A tyrosine, offering both an aromatic face and a hydroxyl group, was the landmark of this site on the PRD domain of GlcT from Staphylococcus epidermidis. A script made substitutions in a 65-residue minibinder against this target, building each mutant on the current lead. Nothing was measured at the bench: every structure and outcome was a computational prediction.

Target sequence: DISVINKLINKSITIIETDLQHSIDKQTIQYQRFIRHIQFLIYRLTKGEYLEAQENFISMIKTMYPRSFNTAYKILKMIQREFSVYVYEAEIVYLTLHINHFEVQISSE

Starting binder: MTEEEIEKAFKNQSGDAIQYLIENADPKQIKRFKKVAKRLAKESPEDAEIGDMVFNIIDVVIELQ

Backbone model:
């Protein structure tokens, strides 16, 4: 449902911008990839599916990108509440990578 | 692996299998993985999501080198 997806995207962007204390440039490939990821994340949740990751990869991402991981966690908790579903840690990790691209982009300004 | 084998693997595998392939690939195979991921980004939206995931994993692996 496009209406629900747009609502979740807007809430996600608000969370990210709040945590980064900066606006996100929506005219970038990073933004397009983030939007696509959220759309397929929601699609997987409606099918009872989830992405998987090796434990060492999960641990590495949490250690390397603790701020982005925390932001991703907030977004996934918001989505979890909206759909009343469980969200696996691997989904947080993959979302972390998208958020890190925003953080890197802003830091390079 | 050939490009066809790579594409099939990417489409049929979860993220953990893709991570394994990338972590164990030499630079020549990484170049092929990027080529396949770039092609996937131009196909269906589902294929593009897979390609995006591959690029994200490669970025992490390269950053560690």
């Amino acid at each position: 449902d496009i209406s629900v997806i747009n609502k979740l995207i807007n809430k996600s962007i608000t969370i990210i911008e709040t945590d980064l204390q900066h606006s996100i440039d929506k005219q970038t490939i990073q933004y397009q990839r983030f939007i696509r990821h959220i759309q397929f994340l929601i699609y997987r949740l409606t099918k009872g599916e989830y992405l998987e990751a090796q434990e060492n990869f999960i641990s590495m991402i949490k250690t390397m990108y603790p701020r982005s991981f925390n932001t991703a966690y907030k977004i996934l908790k918001m989505i979890q509440r909206e759909f009343s579903v469980y969200v696996y840690e691997a989904e947080i990790v993959y979302l972390t990578l998208h958020i890190n691209h925003f953080e890197v982009q802003i830091s390079s300004e | 692996m050939t490009e066809e084998e790579i594409e099939k693997a990417f489409k049929n595998q979860s993220g953990d299998a893709i991570q394994y392939l990338i972590e164990n690939a030499d630079p020549k195979q990484i170049k092929r993985f990027k080529k396949v991921a770039k092609r996937l980004a131009k196909e269906s939206p589902e294929d593009a999501e897979i390609g995006d995931m591959v690029f994200n994993i490669i970025d992490v692996v390269i950053e560690l080198q």

## Mutant 1: K11R/S14N/Q29M/M53Q

The starting binder could not be placed reliably on the target, so its Lys11, Ser14, Gln29 and Met53 had no assignable partners. For predicted binding, K11R/S14N/Q29M/M53Q was probably harmful. The mutant's placement was also uncertain, leaving no contacts to explain the result.

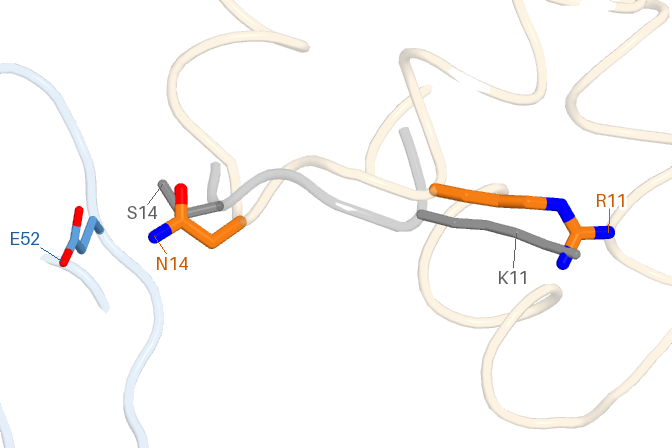
S14N and K11R are shown with target Glu52, with old side chains in gray, new ones in orange and target residues in blue. Each close-up shows one of several predicted models, with close polar atoms joined by dashes; the text goes by what most predictions agree on, which may be fewer bonds.

## Mutant 2: E46Y/D52Y/L64M

Binder Glu46, Asp52 and Leu64, all in helix 4, likewise had no known contacts. E46Y/D52Y/L64M left the modelled hold on the target looser. Two acids had become aromatic, but without a dependable structure the cause stayed unknown.

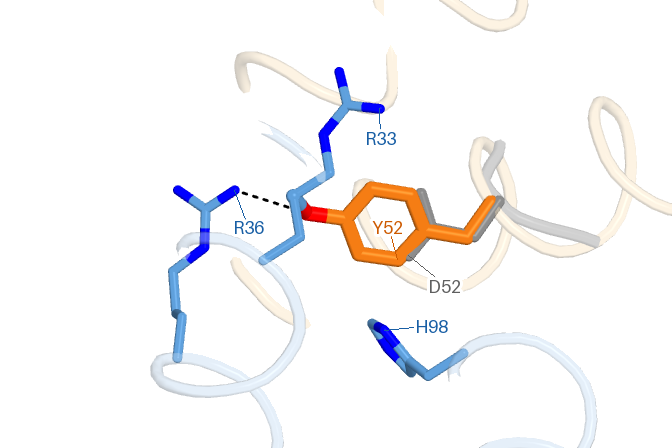
D52Y is shown with target Arg33, Arg36 and His98, the old binder overlaid on the new pose.

## Mutant 3: D16S/Q19E/M53I

The partners of binder Asp16 and Gln19 in helix 2, and of Met53 in helix 4, were undefined. The model said D16S/Q19E/M53I left binding about the same. No trustworthy pose emerged, and the starting design remained the current lead.

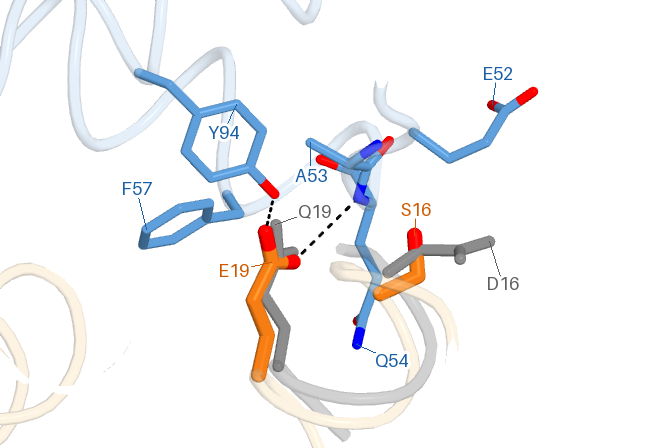
Q19E and D16S are shown with target Glu52, Ala53, Gln54, Phe57 and Tyr94.

## Mutant 4: M53I

Here binder Met53, still without a defined partner, was changed alone. Against the current lead, M53I won on predicted affinity and was carried forward. The binder now took a definite position, with Ile53 against target Tyr94. A branched, less flexible hydrocarbon plausibly suited that ring better than methionine did. The helix 2 substitutions in mutant 3 had apparently cancelled this benefit.

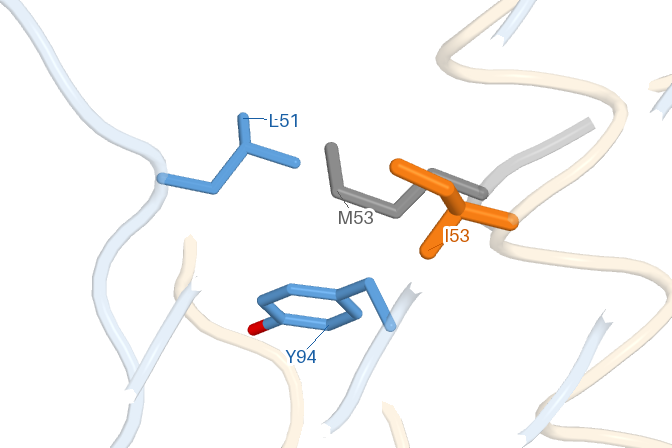
M53I is shown with target Leu51 and Tyr94.

## Mutant 5: E63K

Binder Glu63, late in helix 4, lay against target Met64 and Tyr65 and hydrogen-bonded to the latter. For predicted binding, E63K was very harmful, and the pose became uncertain. Lysine reversed the charge and could not accept a hydrogen bond from the tyrosine hydroxyl, which may have freed this end of the helix.

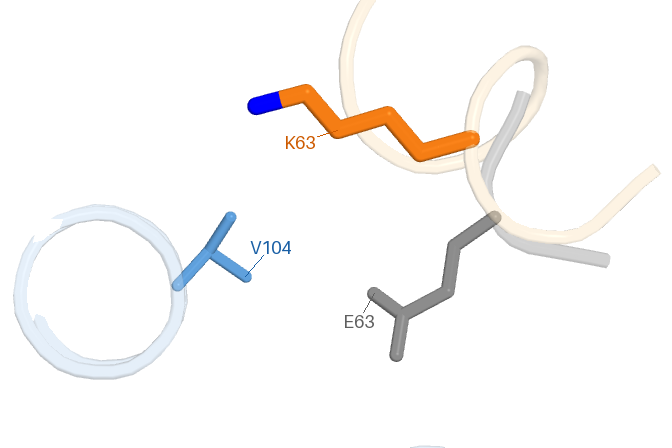
E63K is shown with target Val104, the old binder overlaid on the new pose.

## Mutant 6: G15V/A48E/D52R/E63L

The backbone of binder Gly15 hydrogen-bonded to target Tyr94. In binder helix 4, Ala48 touched target Arg36, Asp52 formed salt bridges with Arg33 and Arg36, and Glu63 met Met64 and Tyr65. G15V/A48E/D52R/E63L left the computed hold far looser, with no reliable placement. Putting arginine opposite two arginines was a plausible cause, though no substitution was isolated.

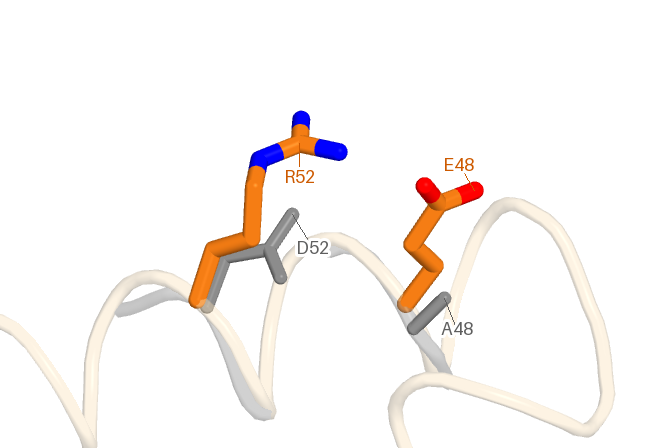
D52R and A48E are shown with the old binder overlaid on the new pose and no target residue near enough to draw.

## Mutant 7: D16A/E49F/E63K

Binder Asp16 touched target Gln54 and Phe57, bonding to the former's backbone. Binder Glu49, in helix 4, lay against target Phe40, hydrogen-bonded to His37 and paired with Arg44, while binder Glu63 held Tyr65. The model said D16A/E49F/E63K greatly weakened the interface, and contacts could no longer be assigned. E63K alone had also caused a large loss, so the other two could not be judged.

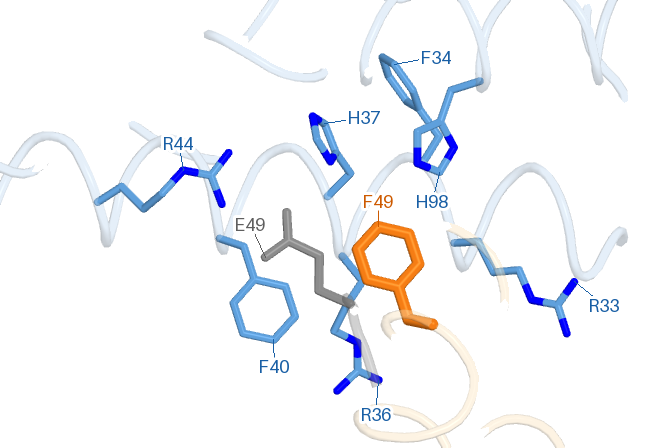
E49F is shown with target Arg33, Phe34, Arg36, His37, Phe40, Arg44 and His98.

## Mutant 8: V60I

Binder Val60, in helix 4, nestled among target Ile61, Met64 and Leu97. Against the current lead, V60I lost heavily on predicted affinity, and the binder had no settled position. This hydrophobic pocket probably lacked room for an extra carbon.

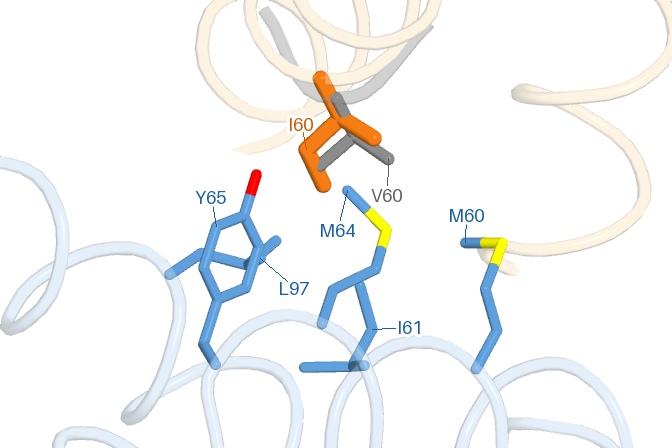
V60I is shown with target Met60, Ile61, Met64, Tyr65 and Leu97.

## Mutant 9: G15T

Binder Gly15, in helix 2, reached target Tyr94 through a backbone hydrogen bond. For modelled binding, G15T was probably detrimental, and the M53I design stayed ahead. Thr15 touched target Leu51 and Tyr94 and bonded to the Glu52 backbone. However, binder Asp16 left Gln54 and Phe57 and approached target Glu52, so repulsion between the acids may have outweighed the gains.

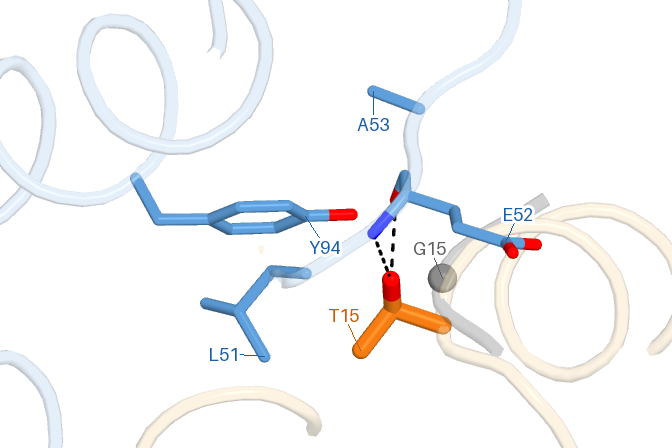
G15T is shown with target Leu51, Glu52, Ala53 and Tyr94, the old binder overlaid on the new pose.

## Mutant 10: N12K/Q19E/G51A/L64Q

Binder Asn12 and Gly51 had no lasting partners, whereas Gln19 rested on target Met60 and Leu64 on target Met64. N12K/Q19E/G51A/L64Q left the predicted hold far tighter and became the current lead.

Glu19 shifted to target Gln54, Gln64 stayed on Met64, and Lys12 and Ala51 found no regular partner. Binder Gln13 gained target Leu51, and binder Ile18 gained Phe57 and Tyr94, although some other contacts lapsed. Alanine in place of glycine may also have steadied helix 4, but the credit belonged to the whole set.

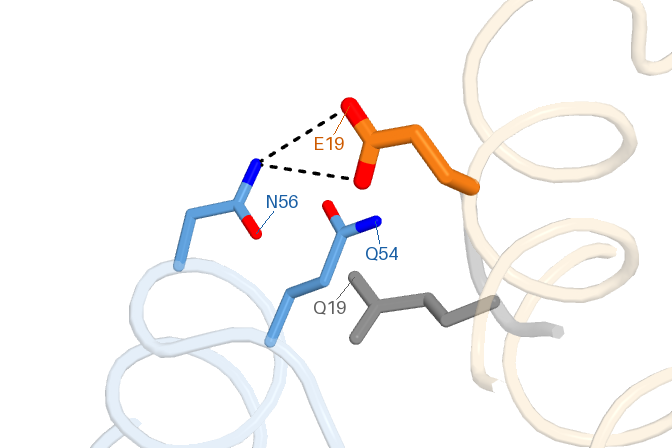
Q19E is shown with target Gln54 and Asn56, the old binder overlaid on the new pose.

## Mutant 11: D16A/Y20K/E49F

Binder Asp16 now only grazed target Gln54, and binder Tyr20 had no consistent contact. Binder Glu49 engaged target Arg36, His37 and Phe40 and kept its salt bridge to Arg44. According to the model, D16A/Y20K/E49F weakened the interface severely. No credible pose remained; perhaps this lead depended on the polar bonds of Glu49.

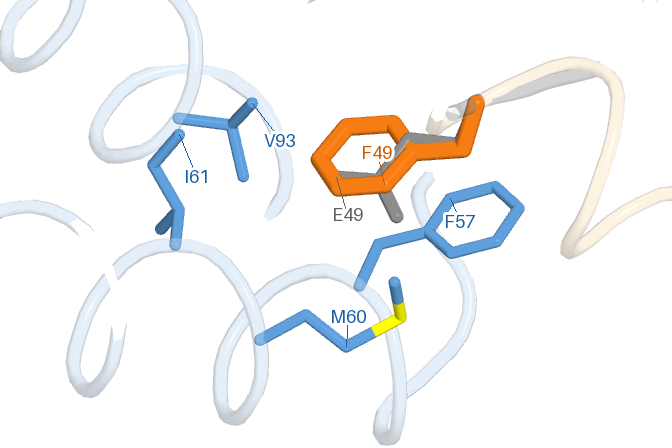
E49F is shown with target Phe57, Met60, Ile61 and Val93, the old binder overlaid on the new pose.

## Mutant 12: G15S/D16A/E23M

In binder helix 2, Gly15 and Asp16 brushed target Gln54, while Glu23 had no stable partner. Against the current lead, G15S/D16A/E23M won by a wide margin on predicted affinity and replaced it.

Ser15 and the backbone of Ala16 both hydrogen-bonded to the backbone of target Glu52. Ser15 also met target Tyr94, Ala16 lay against Glu52 and Ala53, and Met23 made only glancing contacts. The packing gained by binder Gln13 and Ile18 was lost. Removing Asp16 plausibly let the helix approach this loop without the repulsion suspected in mutant 9, though that was not tested separately.

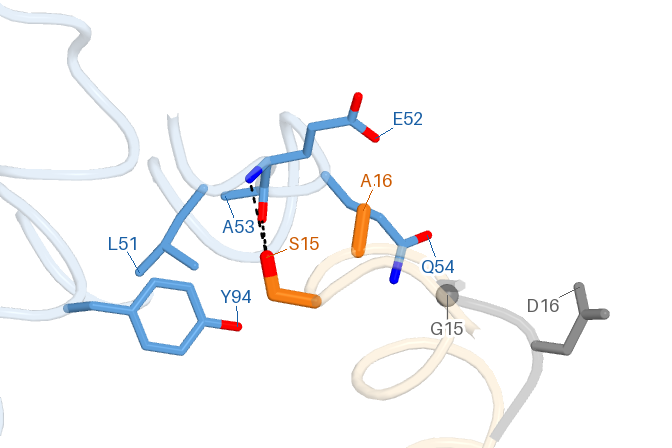
G15S and D16A are shown with target Leu51, Glu52, Ala53, Gln54 and Tyr94, the old binder overlaid on the new pose.

## Mutant 13: S15Y/Y20S/E49Y

Binder Ser15 engaged target Glu52 and Tyr94, Tyr20 skimmed target Gln54, and Glu49 contacted target Arg36, Phe40 and Arg44. For predicted binding, S15Y/Y20S/E49Y was essentially inconsequential, and it was not kept. Tyr15 leaned on target Leu51 and Tyr94, Ser20 bonded to Gln54, and Tyr49 bonded to His37 and Arg44. Losing the hydrogen bonds to target Glu52 may have offset these gains.

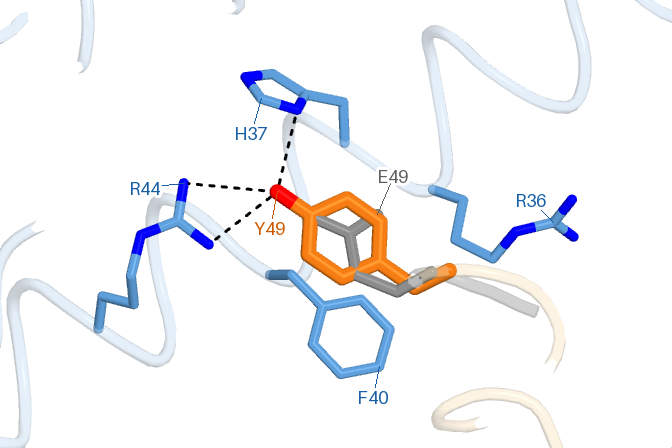
E49Y is shown with target Arg36, His37, Phe40 and Arg44.

## Mutant 14: Y20K/E43Q/E49F

Binder Tyr20 lightly touched target Gln54, and Glu43, in a binder loop, had no persistent partner. Binder Glu49 lay against target Arg36 and Phe40 and paired with Arg44. The model said Y20K/E43Q/E49F strengthened the interface, and it was kept.

Phe49 gave up the salt bridge but fitted among target Arg36, His37, Phe40 and Leu51, and binder Glu19 gained a hydrogen bond to Gln54. Lys20 and Gln43 stayed peripheral. Aromatic packing was a plausible but unisolated contributor. Y20K and E49F had both been in mutant 11, so their value may have depended on the reworked helix 2 or on E43Q.

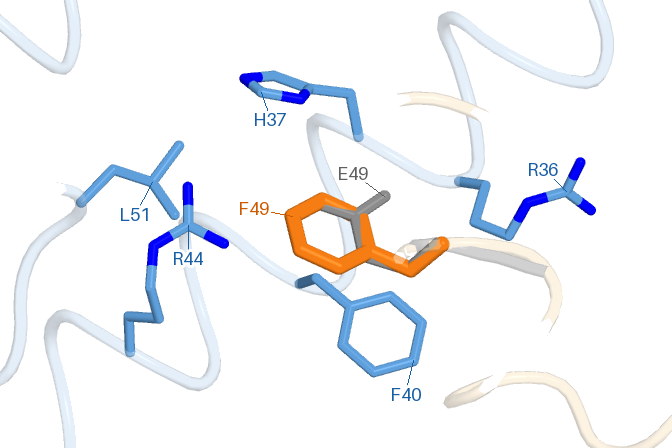
E49F is shown with target Arg36, His37, Phe40, Arg44 and Leu51.

## What the predictions favored

Mutant 14 was the best design overall, far ahead of the start in predicted binding. It carried N12K/G15S/D16A/Q19E/Y20K/E23M/E43Q/E49F/G51A/M53I/L64Q.

Final binder: MTEEEIEKAFKKQSSAAIEKLIMNADPKQIKRFKKVAKRLAKQSPEDAFIADIVFNIIDVVIEQQ

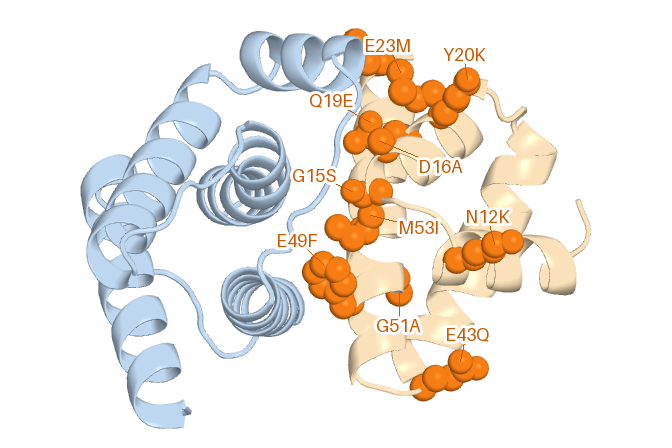
The final complex is shown with the target in pale blue, the binder in pale orange and side chains that differ from the start as orange spheres.

The predictions favored a hydrophobic core along binder helix 4: Ile53 and Ile57 on target Tyr94, a compact Val60 among target Phe57, Ile61, Met64 and Leu97, and, in the final background, Phe49 beside target His37 and Phe40. Polar binder residues completed this face, with Asp52 pairing with target Arg33 and Arg36, Asn56 bonding to His98 and His101, Asp59 to His101, and Glu63 to Tyr65. On helix 2, they favored a small hydroxyl-bearing Ser15, an uncharged Ala16 and a hydrogen-bonding Glu19 against the target loop from Glu52 to Gln54.

They argued most clearly against extra bulk at binder position 60 and lysine at 63. More tentatively, they disfavored replacing binder Asp52 or bringing an acid close to target Glu52.